Student: An isoleucine on a helix of the target sits amid a cluster of hydrophobic antibody side chains. The target is a Neisseria addiction module toxin of the RelE/StbE family, and the binder is an antibody Fv.

Target sequence: MLPVEWKLAARLDLIEIIDYIAQENPQAAEKMKRLLDDTAERLGEMPYINRRGRVAGTREKIAHRNYIIVYRITSDKVEILNIVHSRKNYPD

Starting design: VH: QVQLVQSGAEVKKPGSSVKVSCKASGGSFSSESVSWVRQAPGQGLEYLGWIRPGRGFTKYNEKFKGRVTITADKSTSTAYMELSSLRSEDTAVYYCARGEETYLGREPYFDYWGQGTMVTVSS VL: DVVMTQSPLSLPVTLGQPASISCRSSQSLEFFDGLTLIYWFQQRPGQSPRRLIYKLIVRDSGVPDRFSGSGSGTDFTLKISRVEAEDVGVYYCMQQKNGQSTFGQGTKLEIK

This is the structural model for those sequences.
């Protein structure tokens, strides 16, 4: 329902993830890109359903066992802020 | 602290080969990548290739067309770059560097370059 | 096959003044209408290169906030808001595509 906007930092995170995977396996990289794209776009449907994030005013979607989408909800849209690694780079 | 220490300077004749080592410490060698870059005297940086030691997966700059071979030994945390059929224009400082593209989020990204290895090719 | 072209190749700057280094790629990446993972490196005289900026805009740890990266499409810029004596050296941009890294030819920054 709400439109979804990718902020610059999140766009760069996605490119970094996809480039990293593609260096070894282009097919896996394309699959991961589709998964992350689709997961982010669907956040507009039920934006409040996911848990609150570590940072005040944010929410988190576990999109893959390795990747969490960090976003926030404004009056008129869902903003994708970052994609973070679920195990090492994001505190509990 | 991550540290990359390279083997010492070498003088080689044209047509021979050189193998430069890059020993990593203070990090997780098998979960990262090592890249190789060279710099001819007074010139810029030129990429040679990289390896992911954990998988043994490599990619090379096609300019070198089979003259460069990059390997790794996980048990010693050491990457190697071998350049064959040496020519005088291969005279350069050869650097190893850690790949930074594998980390997202809050980890500090450090610029970890080896000290460089001078390879001189002369008759 | 990607070529990175820097300008200027030599950049004399007065201490305390701003500096700007341009980098242009021969082709655009296909993600997000050409958004590119650009890296900037500094090589001080007699030293190994060190990374300043990665992912177009992100400063490495310990890099002063007077350094900033920007750009889109095929045009990218490293800015130094106020040049200090320690900034002397050669600056390189780099792009990575399909497992290939391509450096610009370098910009030598000098104090005049």
């Amino acid at each position: 329902m709400l439109p979804v906007e990718w902020k610059l930092a999140a766009r760069l995170d996605l490119i970094e993830i996809i480039d990293y995977i593609a260096q070894e396996n282009p097919q896996a990289a394309e699959k991961m890109k589709r998964l992350l794209d689709d997961t982010a776009e669907r956040l507009g449907e039920m934006p409040y359903i996911n848990r609150r994030g570590r940072v005040a005013g944010t929410r988190e979607k576990i999109a893959h066992r390795n990747y969490i989408i960090v976003y926030r909800i404004t009056s008129d849209k869902v903003e994708i802020l970052n994609i973070v690694h679920s195990r090492k780079n994001y505190p509990d | 602290q991550v540290q990359l220490v390279q083997s010492g300077a070498e003088v080689k004749k044209p047509g021979s080969s050189v193998k430069v080592s890059c020993k990593a410490s203070g990090g997780s060698f098998s979960s990262e990548s090592v890249s190789w870059v060279r710099q001819a005297p007074g010139q810029g940086l030129e990429y040679l290739g990289w390896i992911r030691p954990g998988r043994g997966f490599t990619k090379y700059n096609e300019k070198f067309k089979g003259r460069v071979t990059i390997t790794a030994d996980k048990s010693t945390s050491t990457a190697y770059m071998e350049l064959s059929s040496l020519r005088s224009e291969d005279t350069a400082v050869y650097y190893c560097a850690r790949g930074e593209e594998t980390y997202l989020g809050r980890e500090p990204y450090f610029d970890y370059w080896g000290q460089g290895t001078m390879v001189t090719v002369s008759s | 096959d990607v070529v990175m072209t820097q300008s200027p190749l030599s950049l004399p700057v007065t201490l305390g003044q701003p500096a700007s280094i341009s980098c242009r790629s021969s082709q655009s990446l296909e993600f997000f209408d050409g958004l590119t993972l650009i890296y900037w490196f500094q090589q001080r005289p007699g030293q190994s290169p060190r990374r300043l900026i990665y992912k177009l805009i992100v400063r490495d740890s310990g890099v002063p906030d007077r350094f900033s990266g920007s750009g889109s499409g095929t045009d990218f810029t490293l800015k130094i808001s106020r040049v200090e004596a320690e900034d002397v050296g050669v600056y390189y941009c780099m792009q990575q595509k399909n497992g290939q890294s391509t450096f610009g030819q370098g910009t030598k920054l000098e104090i005049k």

How do they meet?

Tutor: That isoleucine is target I15, with residues numbered sequentially along each chain, not by an antibody scheme. VL F31, F32, L35 and L37 gather around it, while VH CDR-H2 meets target Y20, Q23 and E24 farther along the helix. All the structures and effects on binding here are computed, not measured, and may be mistaken.

Student: What does K to Y at position 59 of VH do?

Tutor: It is predicted to weaken binding greatly. The lysine only grazes target Q23, yet with tyrosine the complex has no reliable pose. So faint a contact does not explain the loss.

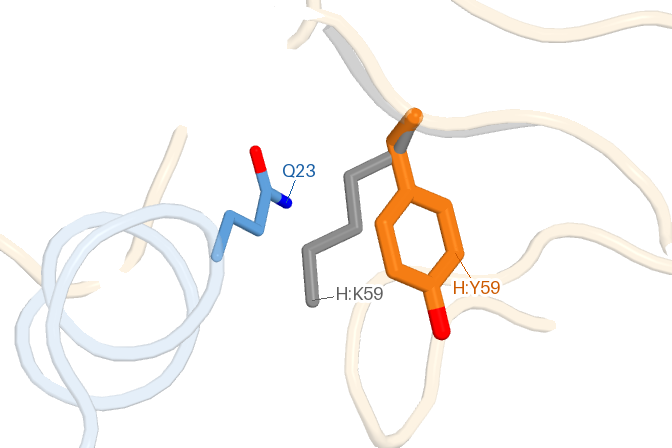
VH K to Y at position 59 near target Q23, with the old side chain gray, the new one orange and target residues blue. Throughout, dashed lines are the polar contacts of just the one model drawn; the discussion ignores those that don't recur across predictions.

Student: And R to I at position 106 of VH?

Tutor: That design is far inferior by the score. This CDR-H3 arginine has no consistent target contact at the start, and the isoleucine variant cannot be placed with confidence. Perhaps the branched side chain disturbs the loop.

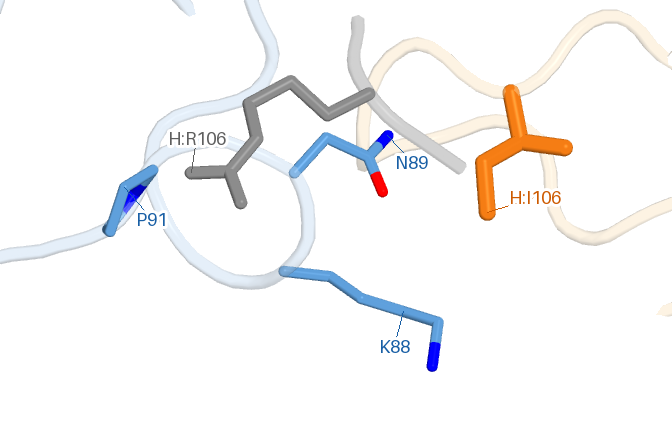
VH R to I at position 106, with target K88, N89 and P91.

Student: What about F to E at position 32 of VL?

Tutor: Predicted binding weakens sharply. The phenylalanine lies against target R11, L14 and I15, whereas glutamate yields no trustworthy pose. A carboxylate is probably a poor substitute for a nonpolar ring on this largely greasy patch.

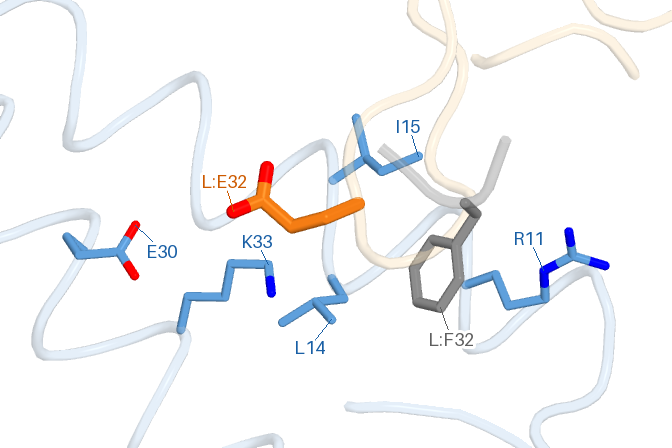
VL F to E at position 32, with target R11, L14 and I15.

Student: How does R to S at position 52 of VH fare?

Tutor: It is far inferior by the score. The arginine hydrogen-bonds to target Q23 and the Y20 backbone, and forms a salt bridge with E24. Serine is likely too short to replace those links, and its pose is unresolved.

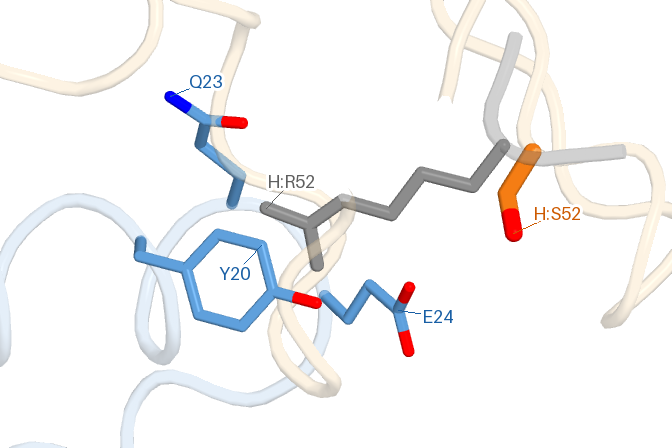
VH R to S at position 52, with target Y20, Q23 and E24.

Student: What happens with F to Y at position 32 of VL?

Tutor: This is predicted to weaken binding severely. Tyrosine retains the ring that meets target R11, L14 and I15, but no dependable pose emerges. The added hydroxyl may be hard to fit or costly to bury.

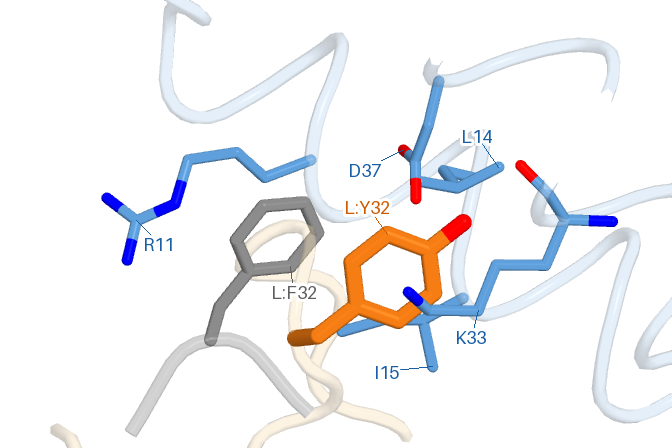
VL F to Y at position 32, with target R11, L14, I15 and D37.

Student: Suppose F to L at position 57 of VH comes with L to Y at position 37 of VL?

Tutor: The pair is far inferior by the score. Beforehand, VH F57 rests on target Q23 and E24, and VL L37 on target I15 and E16. Afterward the arrangement is uncertain, and neither mutation can be blamed alone.

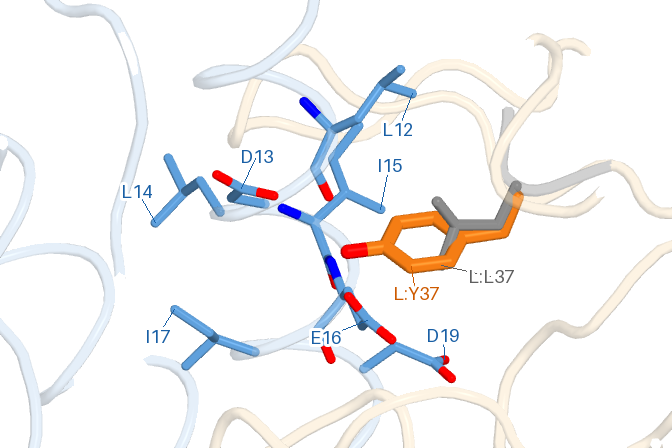
VL L to Y at position 37, with target I15, E16 and D19.

Student: And K to L at position 59 of VH?

Tutor: Binding is predicted to weaken greatly, so the start remains the working design. Lysine's light touch on target Q23 gives way to an uncertain pose. Leucine and tyrosine both remove a flexible, charged side chain, which may be what matters.

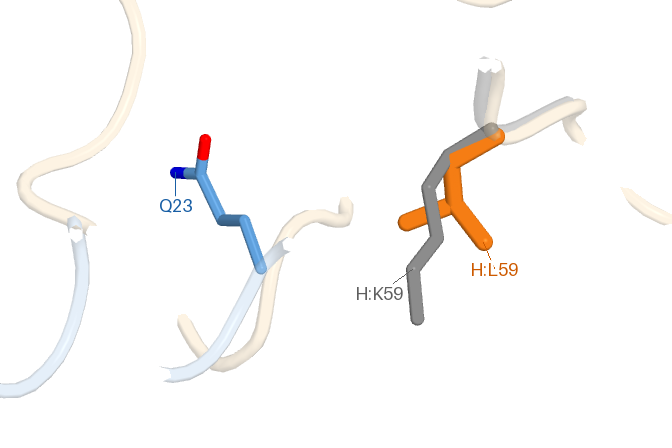
VH K to L at position 59, with target Q23.

Student: What comes of F to I at position 31 of VL?

Tutor: It is predicted to strengthen binding, and this becomes the working design. Phenylalanine leans on target I15 and K33. Isoleucine keeps I15, adds I18 and makes a backbone hydrogen bond with K33, suggesting that a compact hydrophobe fits this helix face better. Elsewhere, VH K59 gains a hydrogen bond to the target Q23 backbone and VH L104 gains contacts with target D13 and E16, though the losses include VL K55's salt bridge to target D13.

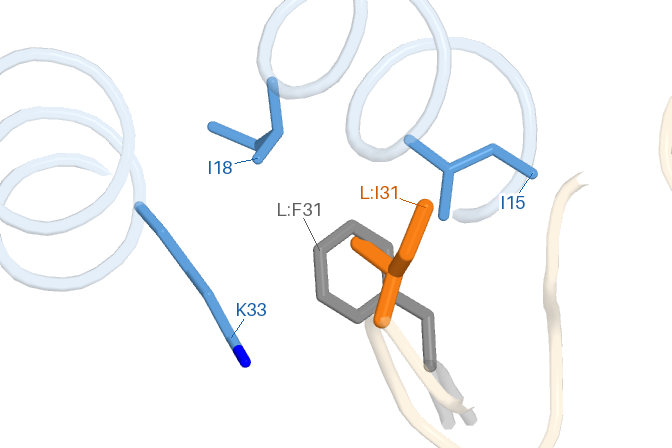
VL F to I at position 31, with target I15, I18 and K33.

Student: From there, what does Y to F at position 103 of VH do?

Tutor: The design is inferior by the score. Tyrosine sits against target Y20, H85 and K88, while phenylalanine merely brushes H85, K88 and N89. Neighboring VH L104 also loses its backbone hydrogen bond to target E16 and its packing on I17, so the hydroxyl may help seat the loop.

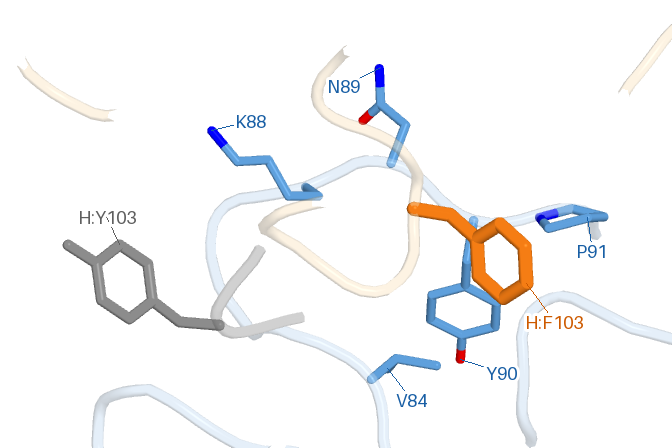
VH Y to F at position 103, with target V84, K88, N89 and P91.

Student: How about L to F at position 37 of VL?

Tutor: Predicted binding is much weaker. Leucine fits against target I15 and D19 in the working design, and phenylalanine leaves no convincing pose. A ring may be too bulky here, which would also fit the paired design carrying tyrosine.

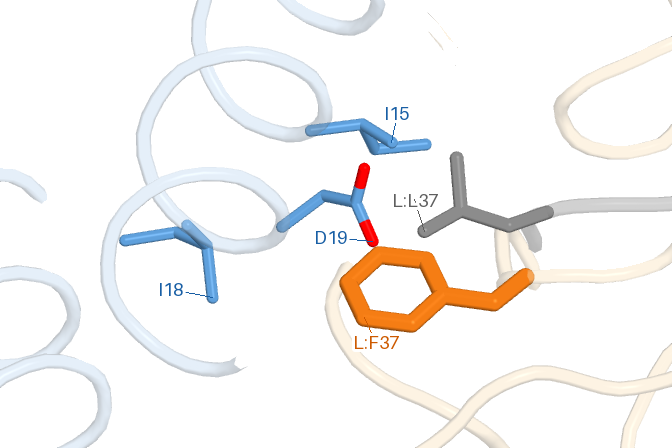
VL L to F at position 37, with target I15, I18 and D19.

Student: What if R to F at position 106 of VH accompanies Q to N at position 96 of VL?

Tutor: Together they are far inferior by the score. In the working design, VH R106 touches target P91 and VL Q96 hydrogen-bonds to target D19. The variant has no reliable pose. A shorter amide might miss D19, or the ring might upset CDR-H3, but the effects cannot be separated.

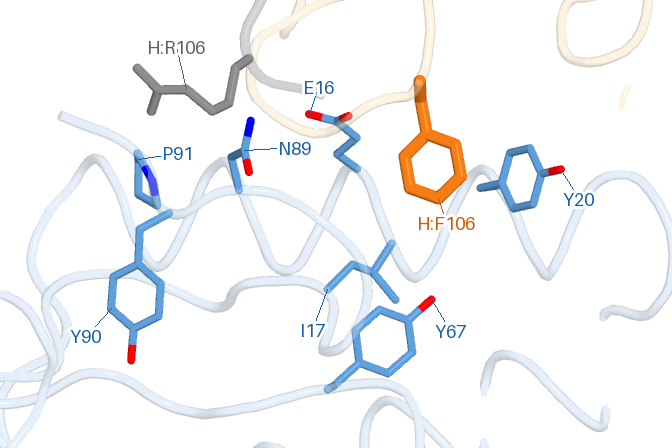
VH R to F at position 106, with target Y20, Y67 and P91.

Student: And T to S at position 36 of VL?

Tutor: This one is superior by the score and is carried forward. Both residues only skim target I15. VH R106 gains packing on target Y20 as VH T102 and Y103 lose it, and VH L104 gives up its backbone hydrogen bond to target E16. Removing a methyl may let the loops settle differently, but the contacts offer no clear explanation.

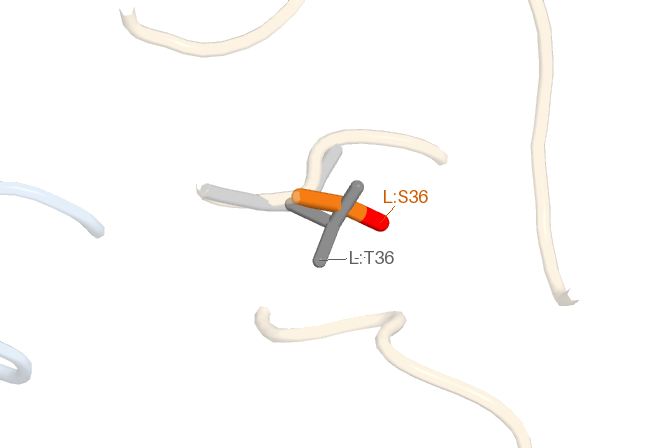
VL T to S at position 36, with no target residue close enough to be drawn.

Student: What does R to H at position 55 of VH do?

Tutor: It is predicted to weaken binding. Arginine forms a salt bridge with target E24. Histidine still touches E24 and hydrogen-bonds to it, but is mostly uncharged, so the lost charge pairing is a plausible cause. VH L104 also slips off target I17.

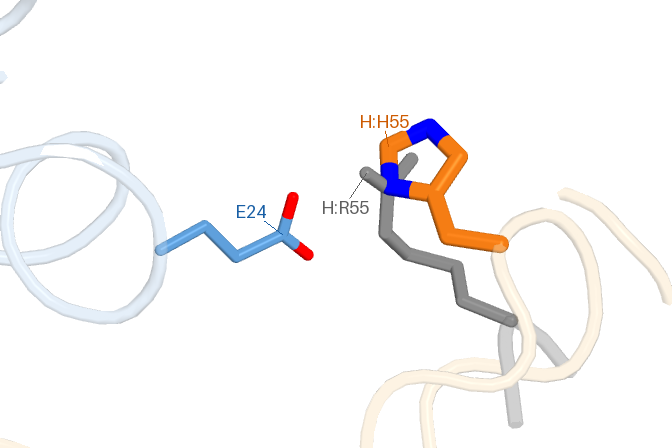
VH R to H at position 55, with target E24.

Student: How does L to Y at position 35 of VL compare?

Tutor: By the score, it is far inferior. Leucine nestles among target R11, L12 and I15. Tyrosine trades L12 for L8, and VL D33 loses its backbone hydrogen bond to target R11. The larger ring may push CDR-L1 out of its close fit.

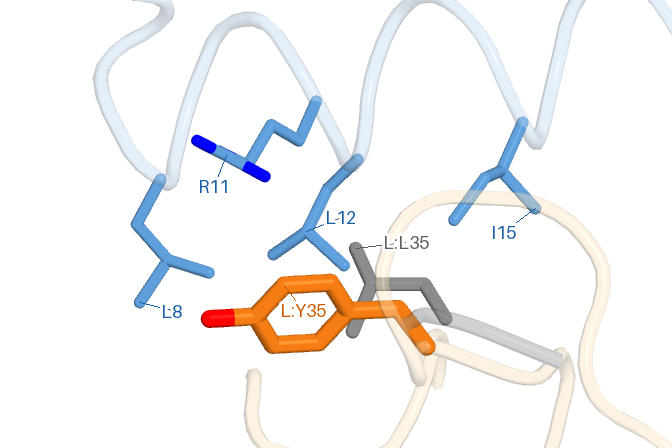
VL L to Y at position 35, with target L8, R11, L12 and I15.

Student: And N to H at position 98 of VL?

Tutor: A large weakening of binding is predicted. Asparagine rests on target P26, whereas histidine finds no lasting contact, and the backbone hydrogen bond between VL D33 and target R11 disappears again. The smaller amide seems to suit this edge of the site.

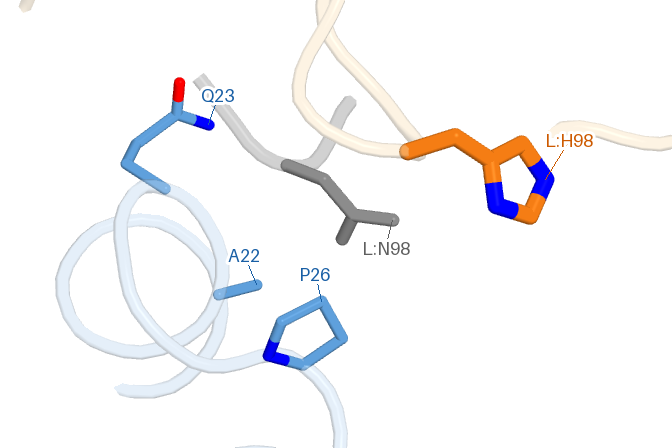
VL N to H at position 98, with target A22, Q23 and P26.

Student: What about F to N at position 57 of VH?

Tutor: Predicted binding is essentially unchanged, and the working design keeps phenylalanine. Packing against target E24 is exchanged for a hydrogen bond to it, which suggests that an aromatic ring is dispensable here.

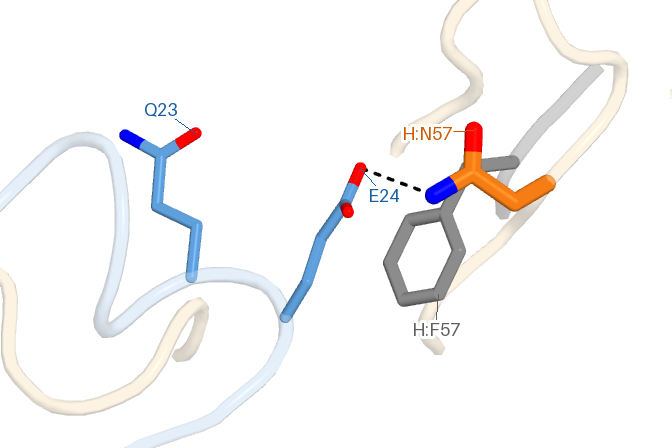
VH F to N at position 57, with target Q23 and E24.

Student: What follows from F to L at position 32 of VL?

Tutor: That design is inferior by the score. Phenylalanine now lies against target W6, R11 and L14, while leucine meets I15 and K33 instead. The pose shifts, and VH L104 loses target D13 and I17. Hydrophobicity alone appears insufficient, so the ring's flat shape probably matters.

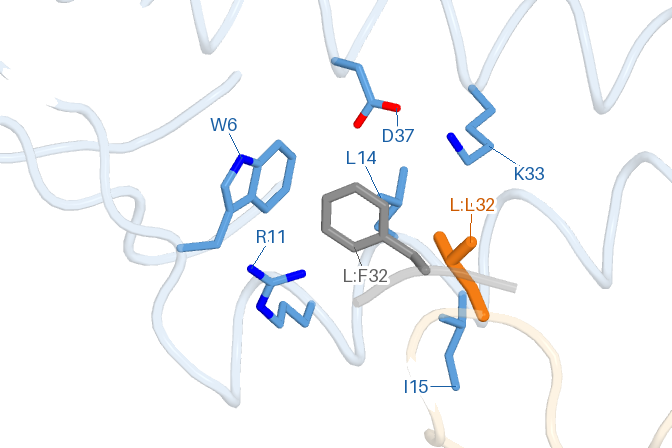
VL F to L at position 32, with target W6, R11, L14, I15 and K33.

Student: And F to I at position 57 of VH with D to Q at position 33 of VL?

Tutor: They are predicted to strengthen binding greatly, and both enter the working design. VH I57 preserves the packing on target E24. VL Q33 gives up aspartate's salt bridge to target R11, but keeps the packing and backbone hydrogen bond there and also reaches target W6. VH R52 gains a hydrogen bond to target Y20. The longer, neutral glutamine may suit the tryptophan's surface, though neither mutation can take the credit alone.

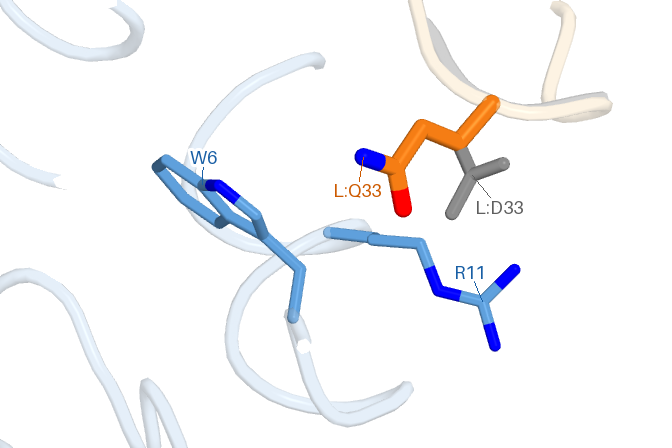
VL D to Q at position 33, with target W6 and R11.

Student: Which design is best overall?

Tutor: The one carrying VH I57 with VL I31, Q33 and S36. It is far superior to the start by the score, and its interface is predicted with confidence.

Final design: VH: QVQLVQSGAEVKKPGSSVKVSCKASGGSFSSESVSWVRQAPGQGLEYLGWIRPGRGITKYNEKFKGRVTITADKSTSTAYMELSSLRSEDTAVYYCARGEETYLGREPYFDYWGQGTMVTVSS VL: DVVMTQSPLSLPVTLGQPASISCRSSQSLEIFQGLSLIYWFQQRPGQSPRRLIYKLIVRDSGVPDRFSGSGSGTDFTLKISRVEAEDVGVYYCMQQKNGQSTFGQGTKLEIK

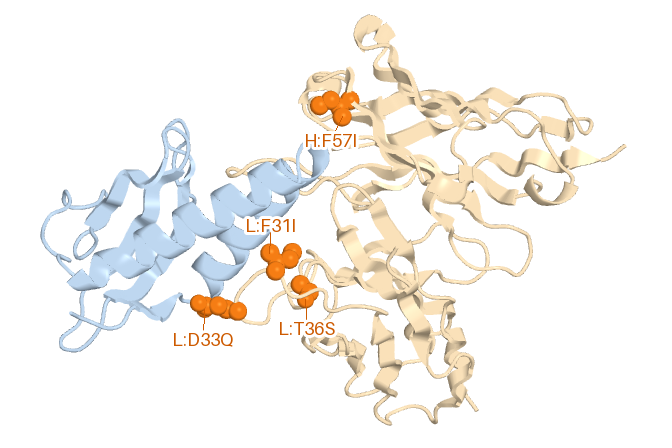
The final complex, with the target pale blue, the binder pale orange and side chains that differ from the start as orange spheres.

Student: So what does this target want from a binder?

Tutor: Around target I15, the predictions favor closely fitted hydrophobic side chains: isoleucine at VL 31 and leucines at VL 35 and 37. Toward target W6 and R11 they favor phenylalanine at VL 32 and glutamine at VL 33, the latter seen only together with isoleucine at VH 57. Serine is preferred at VL 36, and asparagine at VL 98 beside target P26.

Near target Y20, Q23 and E24, they favor long, positive side chains, namely VH R52, R55 and K59, while VH 57 is more tolerant. In CDR-H3, VH Y103 lies on target V84 and P91, VH L104 covers target D13, E16 and I17, and VH R106 is best kept.

The predictions argue against removing those positive charges, putting aromatic rings at VL 35 or 37, or replacing VL F32 with a charged or smaller residue. They also warn against treating phenylalanine and tyrosine as interchangeable: the hydroxyl is favored at VH 103 and strongly disfavored at VL 32.